A protein surface that mixes exposed hydrocarbon with charged groups poses a double problem: a binder must cover the nonpolar patches without stranding the neighboring charges away from water. The target here, a four-helix bundle protein from Candidatus Pacearchaeota, presented such a surface.

Target sequence: MKNYERCLRVYVNSMIICSSLKDIDKFEKYKGKFLDLLETMQTESYRIKDKERFAEILMRFDLAINKSHEDVFVWLERCTSAKTEKAYLNCLVEAKKIIDKYERFREFLEIRKSIEDKLQEVYLNARNRGFDNITGEREPSVKTH

Starting minibinder, 63 residues: SRRERRRRAIRYVRVLHSPDPDASPEEKIRRLVAEASQADLAEVARVLSSPLGRRIRRRAAAQ

The predicted pose of the binder on its target:
């Protein structure tokens, strides 16, 4: 009896991975397993033993259900496909708006790392394509010389 | 009752996703897990995954 909390963590982590891989069928499978296990725990009167871990699990479930991290990856893919620097920057701005909102949930480290890894890939692609304003954080042009 | 549990869970989800300069989302979830019954937490997960949960998150994000 006893590994229910670890199983919940495995299921929610699998949801996050499936979301990153855009595997909708497996995402829904693991979501169902997560909810079914909560039902089993309730039916068996299982008491949560590690509330801090359960809070982390619930935070990850909320993130995985919230499609805003999927929307981030959609916008980042559009950055890679953009044909002009203007189109690239427009897509990057939209992705960053969602990332800024996502950062308010700061305990979703696996998703944050995945987003950061994808951002570096996007930046490298933009550099290789000869774009000038790679990160979108260009300061206004002020020359002192 | 089951209906009361769902009503509480909806309120929990609204609080969780409301803008709050004094409490991080992590702090809100930790407080929820510390204070709510386990049956309420299971219902919170069900509400989060429902169309209603999506509407709550989207409205909060628009603020």
């Amino acid at each position: 009896m006893k590994n229910y909390e670890r199983c919940l963590r495995v299921y929610v982590n699998s949801m996050i991975i499936c979301s990153s891989l855009k595997d909708i069928d497996k995402f829904e499978k693991y979501k169902g397993k997560f909810l079914d296990l909560l039902e089993t725990m309730q039916t068996e009167s299982y008491r949560i033993k590690d509330k801090e871990r359960f809070a982390e699990i619930l935070m990850r479930f909320d993130l995985a259900i919230n499609k805003s991290h999927e929307d981030v990856f959609v916008w980042l893919e559009r950055c890679t496909s953009a044909k002009t620097e203007k189109a690239y920057l427009n897509c990057l701005v939209e992705a960053k708006k969602i990332i800024d909102k996502y950062e308010r949930f700061r305990e979703f480290l696996e998703i944050r790392k995945s987003i950061e890894d994808k951002l570096q890939e996007v930046y490298l692609n933009a550099r290789n394509r000869g774009f000038d304003n790679i990160t979108g954080e260009r300061e206004p042009s002020v020359k002192t010389h | 009752s089951r209906r009361e549990r769902r009503r509480r869970a909806i309120r929990y989800v609204r609080v969780l996703h409301s803008p709050d300069p004094d409490a991080s989302p992590e702090e809100k979830i930790r407080r929820l897990v510390a204070e709510a019954s386990q049956a309420d937490l299971a219902e919170v997960a069900r509400v989060l995954s429902s169309p209603l949960g999506r509407r709550i998150r989207r409205r909060a994000a628009a603020q």

All structures and binding outcomes described here were predicted by computation rather than measured.

Initially, binder helix 2 laid I29 and V33 across target A55 and its neighbors, while helix 3 set L41, A45, L48 and S49 along target F54 and F61. Binder R30 and R46 formed salt bridges with target E52 and E39, respectively. Each mutant was made from the best design so far, called the template. Residues below belong to the binder unless assigned to the target.

## Mutant 1: positions 16 and 32

L to S at position 16, with L to N at position 32, gave a predicted binder much poorer than the template. L16 in helix 1 had only grazed target D62, as L32 in helix 2 had target L58, yet the mutant could not be placed reliably. The leucines may have supported the binder's own fold.

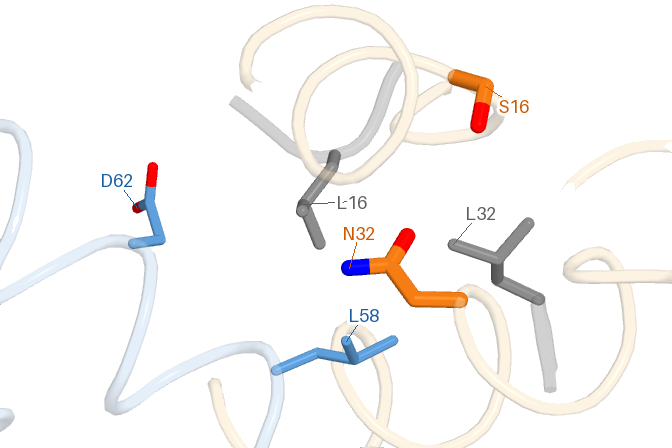
L to S at 16 and L to N at 32 near target L58 and D62, with old side chains gray, new ones orange and target residues blue. Each close-up shows one of several predicted models, with close polar atoms joined by dashes; a bond that most other predictions lack is treated as absent in the text.

## Mutant 2: positions 33 and 48

With V to E at position 33 and L to I at position 48, predicted affinity came out far behind the template's. V33 had rested against target K51, F54 and A55, and L48 against target F61 and D62. No dependable complex emerged, perhaps because burying a carboxylate at 33 was costly.

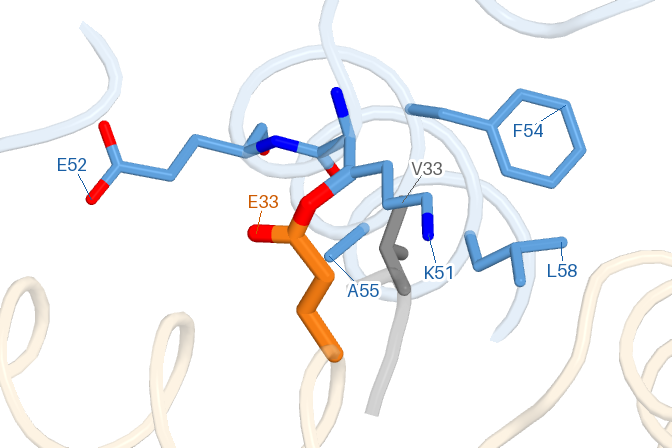
V to E at 33 beside target K51, F54 and A55.

## Mutant 3: position 41

The mutant carrying L to E at position 41 looked like a much worse binder in the prediction. Leucine had lain against target F54, whereas the mutant found no convincing placement. Glutamate probably could not recover the cost of shedding water beside an aromatic ring.

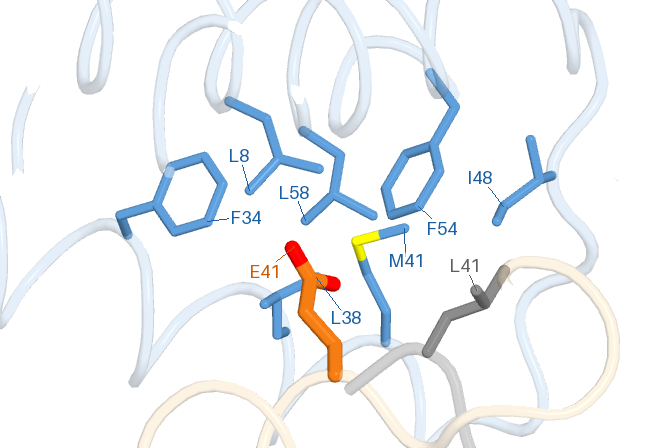
L to E at 41, overlaid on the earlier pose, near target L38, F54 and L58.

## Mutant 4: positions 26 and 48

E to Q at position 26, with L to I at position 48, gave a predicted improvement in binding. Q26 kept contact with target M59 while removing a negative charge near target E52. The binder shifted, and I48 reached target I65 as well as F61 and D62. Either reduced repulsion or broader packing could have helped, and both mutations entered the template.

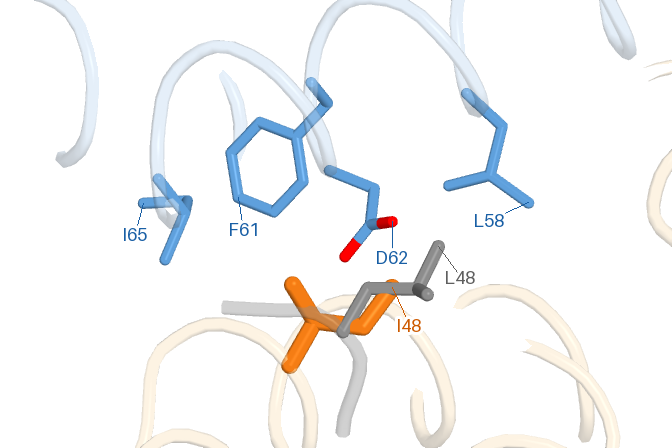
L to I at 48 among target F61, D62 and I65.

## Mutant 5: positions 38 and 48

After Q to S at position 38 and I to V at position 48, computed affinity fell far behind. Q38 in helix 3 had hydrogen-bonded to the target's loop backbone at Y46 and I48; serine merely brushed target Y46. The pose shifted, V48 kept isoleucine's partners, and R46 gained a hydrogen bond to target Q42. Losing the loop anchor plausibly contributed to the decline.

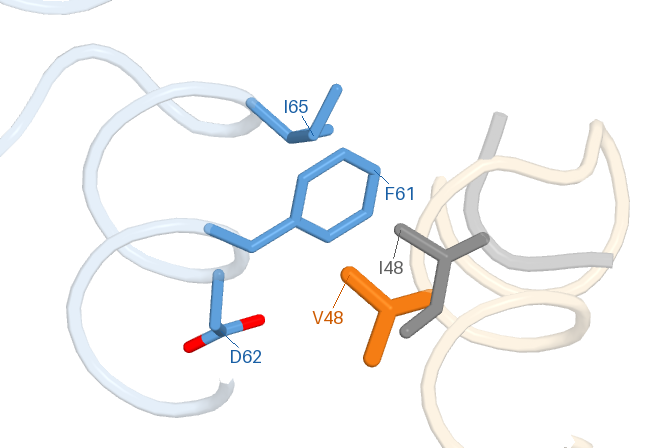
I to V at 48 beside target F61, D62 and I65.

## Mutant 6: positions 29 and 33

With I to K at position 29 and V to I at position 33, the modelled binder looked much worse than the template. I29 had covered target A55, L58 and M59, a patch presumably ill suited to a charge. The mutant's placement was uncertain, and the two effects could not be separated.

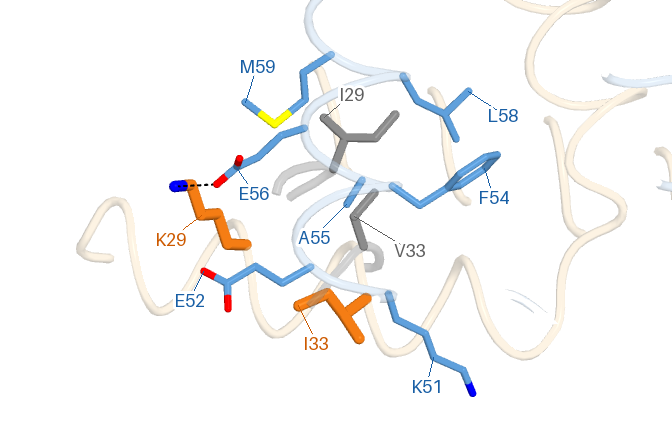
I to K at 29 and V to I at 33 near target F54, A55, L58 and M59.

## Mutant 7: positions 29 and 33

I to V at position 29, with V to R at position 33, was predicted to make a much poorer binder. No reliable arrangement replaced the old packing around target A55. Shortening one side chain while making the other long and charged probably spoiled the fit of helix 2.

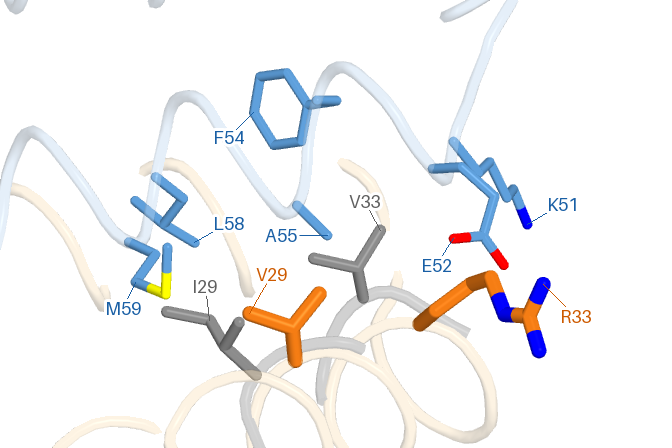
I to V at 29 and V to R at 33, overlaid on the earlier pose, near target K51, A55 and M59.

## Mutant 8: positions 16 and 30

For L to M at position 16 and R to E at position 30, predicted affinity trailed the template's by a wide margin. L16 had scarcely met the target, but R30 had paired with target E52. Charge reversal may have turned attraction into repulsion, although no trustworthy pose was available to show it.

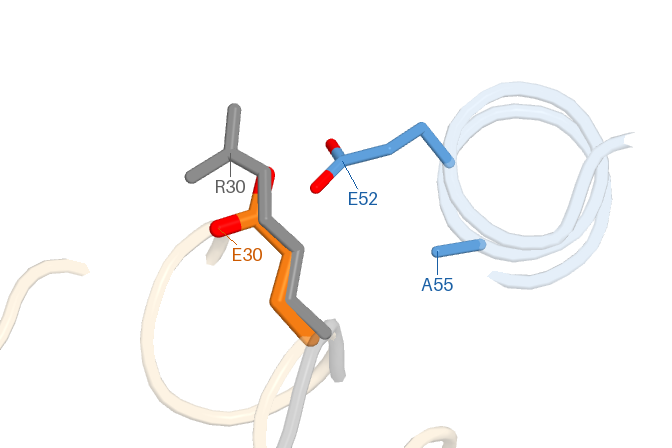
R to E at 30, overlaid on the earlier pose, near target E52 and A55.

## Mutant 9: positions 29 and 34

The mutant with I to L at position 29 and A to I at position 34 looked far weaker in modelled binding. L29 retained target L58 and M59 but lost target A55, while residue 34 still only skimmed target K51. Altered branching may have mattered, though the contacts hardly explained so large a loss.

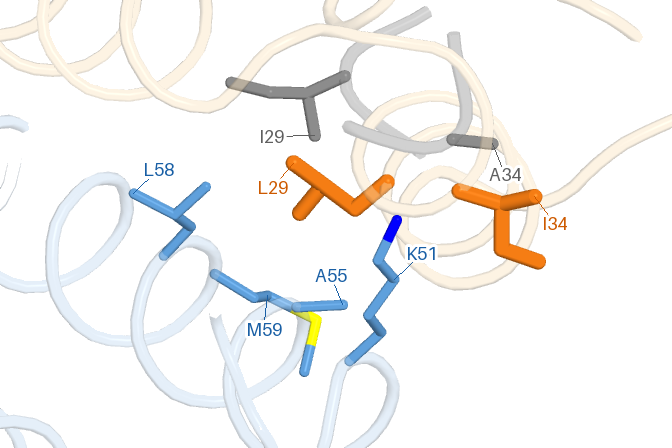
I to L at 29 and A to I at 34 beside target K51, A55, L58 and M59.

## Mutant 10: positions 33 and 49

V to E at position 33, with S to F at position 49, yielded a much poorer predicted binder. Charge again replaced valine's nonpolar contact, and a large ring replaced the serine adjoining target F61. Either might explain why no credible complex formed.

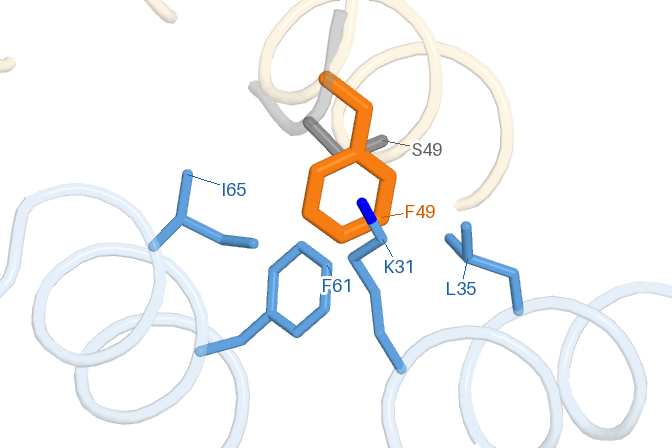
S to F at 49, overlaid on the earlier pose, near target K31, L35, F61 and I65.

## Mutant 11: position 30

With R to V at position 30, computed affinity came out behind the template's. Arginine's packing and salt bridge with target E52 gave way to a glancing contact with target A55, suggesting that the ion pair was useful.

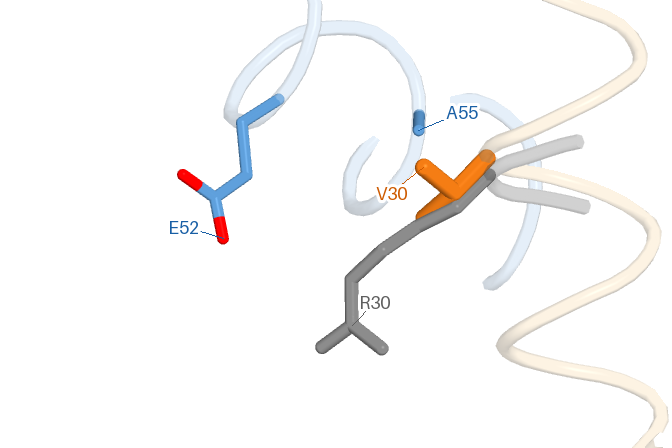
R to V at 30 near target E52 and A55.

## Mutant 12: positions 26 and 48

Q to K at position 26 and I to V at position 48 produced what looked, in the prediction, like a much worse binder. K26 still met target M59, and V48 still met target F61, D62 and I65. These contacts left the loss unexplained.

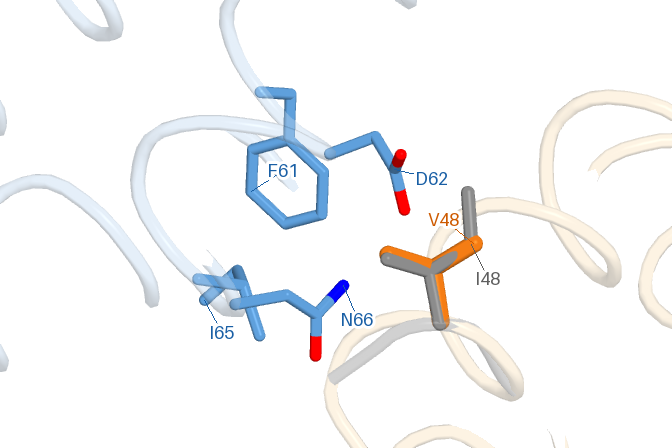
I to V at 48, with the old binder overlaid on the new pose, near target F61, D62 and I65.

## Mutant 13: position 33

V to I at position 33 was predicted to bind much more poorly than the template. Isoleucine kept target K51, F54 and A55 and added target L58. The extra carbon may have overfilled a snug site, so an added contact need not have meant a better fit. This mutation alone could have accounted for mutant 6.

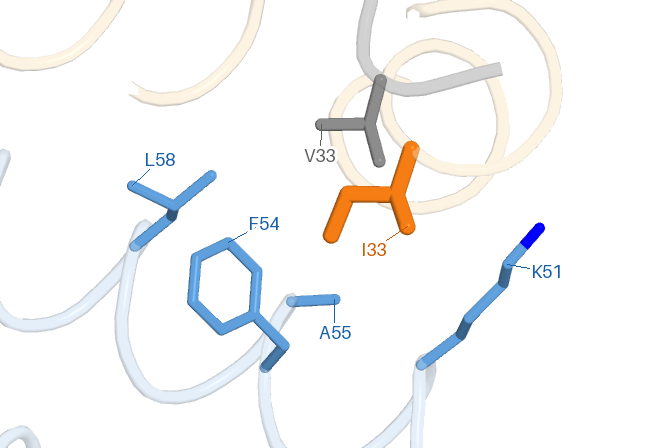
V to I at 33 among target K51, F54, A55 and L58.

## Mutant 14: positions 30 and 49

After R to V at position 30 and S to I at position 49, predicted affinity lagged far behind. The bridge to target E52 disappeared, while I49 touched target I65 in addition to F61. The loss exceeded that of mutant 11, suggesting a further penalty from bulk at 49.

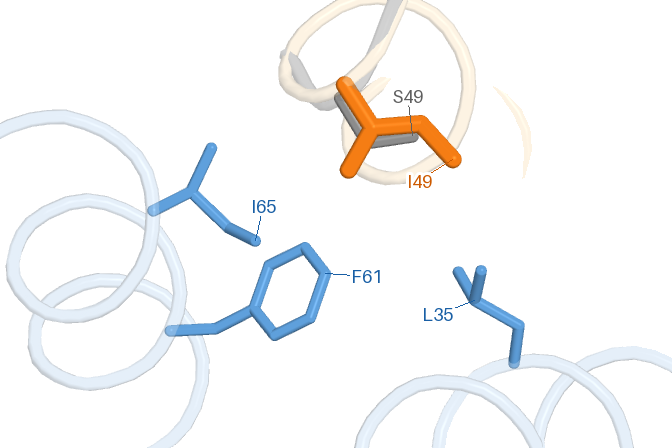
S to I at 49, with the old binder overlaid on the new pose, near target L35, F61 and I65.

## Mutant 15: position 57

The mutant bearing R to A at position 57 looked like a better binder in the model. In helix 4, arginine had leaned on target N66; alanine hardly reached it, and R54 gained contact with target I65. Removing the long side chain may have let this helix settle more comfortably. The mutant became the template.

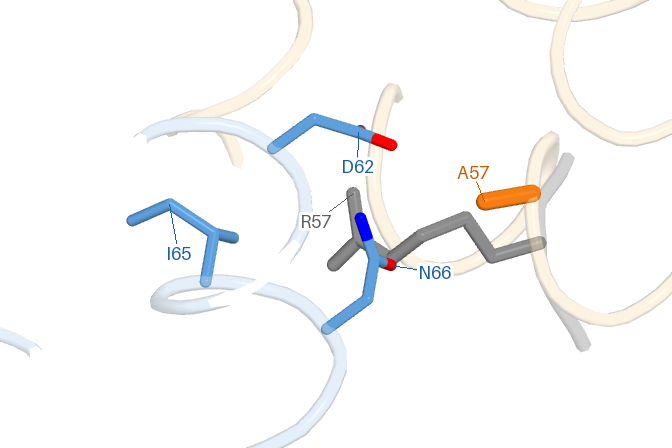
R to A at 57 near target D62, I65 and N66.

## Mutant 16: positions 38 and 54

Q to F at position 38, with R to Q at position 54, gave a better predicted binder. F38 exchanged glutamine's backbone hydrogen bonds for packing among target L38, M41, Q42, Y46, I48 and F54. A39 gained contact with target Q42, and Q54 stayed against target I65. Filling this largely nonpolar pocket seemed the likelier cause, though neither mutation was tested alone. Both were carried forward.

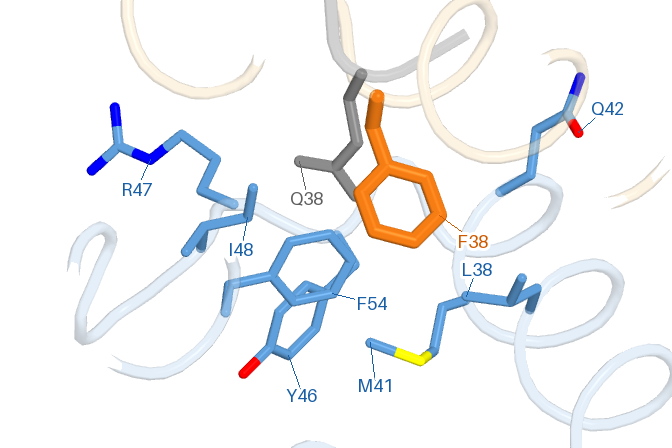
Q to F at 38 among target L38, M41, Q42, Y46, I48 and F54.

## Mutant 17: positions 38 and 46

With F to M at position 38 and R to E at position 46, computed affinity came out about even. M38 retained only target M41 and Q42. E46 lay against target L35, giving up arginine's salt bridge to target E39 and hydrogen bond to target Q42. Why these losses cost so little was unclear, and the template was retained.

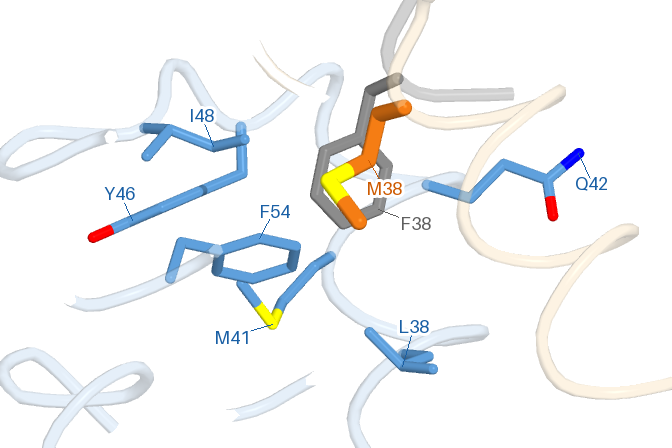
F to M at 38 near target M41, Q42, Y46 and F54.

## Mutant 18: positions 38 and 48

F to E at position 38 and I to W at position 48 made the modelled binder look much worse. Its position could not be established. A carboxylate probably suited the phenylalanine pocket poorly, and tryptophan may have crowded target F61 and I65.

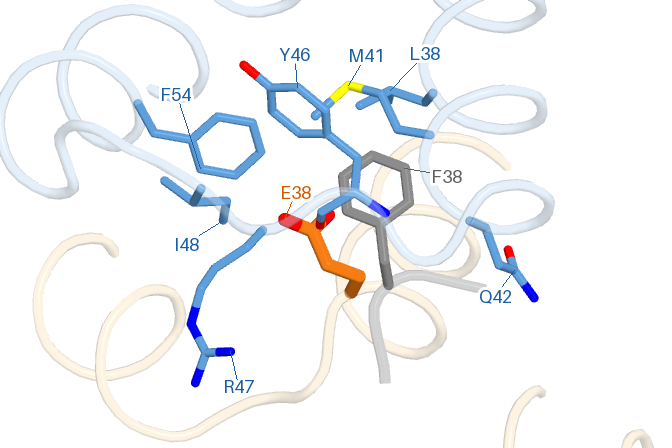
F to E at 38 near target L38, M41, Y46 and F54.

## Mutant 19: position 48

I to N at position 48 was predicted to give a poorer binder than the template. Asparagine traded packing against target F61, D62 and I65 for a hydrogen bond to target D62. S49 reached target I65, but R46 lost its hydrogen bond to target Q42. The new polar bond apparently did not repay the lost packing.

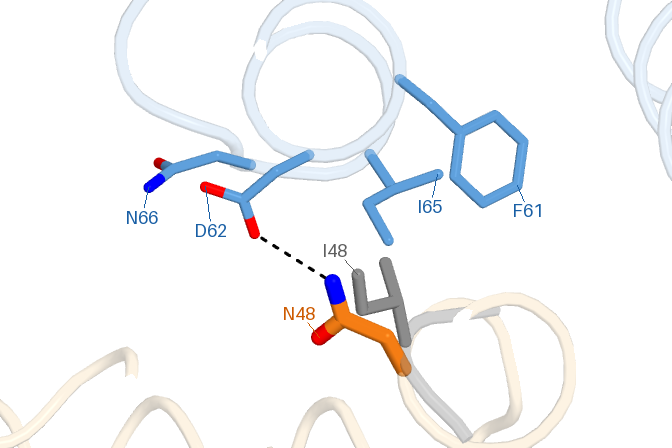
I to N at 48 beside target F61, D62 and I65.

## The resulting design

The best design was mutant 16, predicted to bind far better than the start. It carried E to Q at position 26, Q to F at 38, L to I at 48, R to Q at 54 and R to A at 57.

Final sequence: SRRERRRRAIRYVRVLHSPDPDASPQEKIRRLVAEASFADLAEVARVISSPLGQRIARRAAAQ

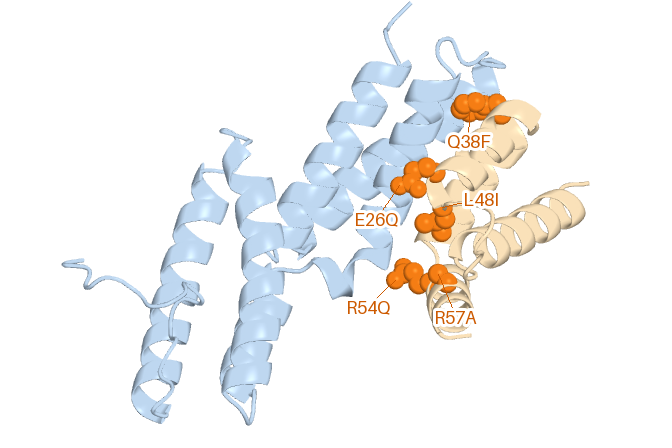
The final complex, with the target pale blue, the binder pale orange and side chains that differ from the start as orange spheres.

The predictions favored closely fitted nonpolar side chains on binder helices 2 and 3: isoleucine at 29 over target A55, L58 and M59, valine at 33 and leucine at 41 against target F54, and isoleucine at 48 against target F61 and I65. Phenylalanine at 38 suited the pocket by the target's loop, although methionine was tolerated in one double mutant.

Around this core, they favored arginine at 30 opposite target E52, neutral glutamine at 26, and small residues at 49 and 57, while the salt bridge from 46 appeared replaceable. They disfavored charge in the nonpolar core, a polar residue at 48 and even slight enlargement at 33. The preferences at 30, 33, 41, 48 and 57 had support from single mutations; the others rested on paired changes and were less certain.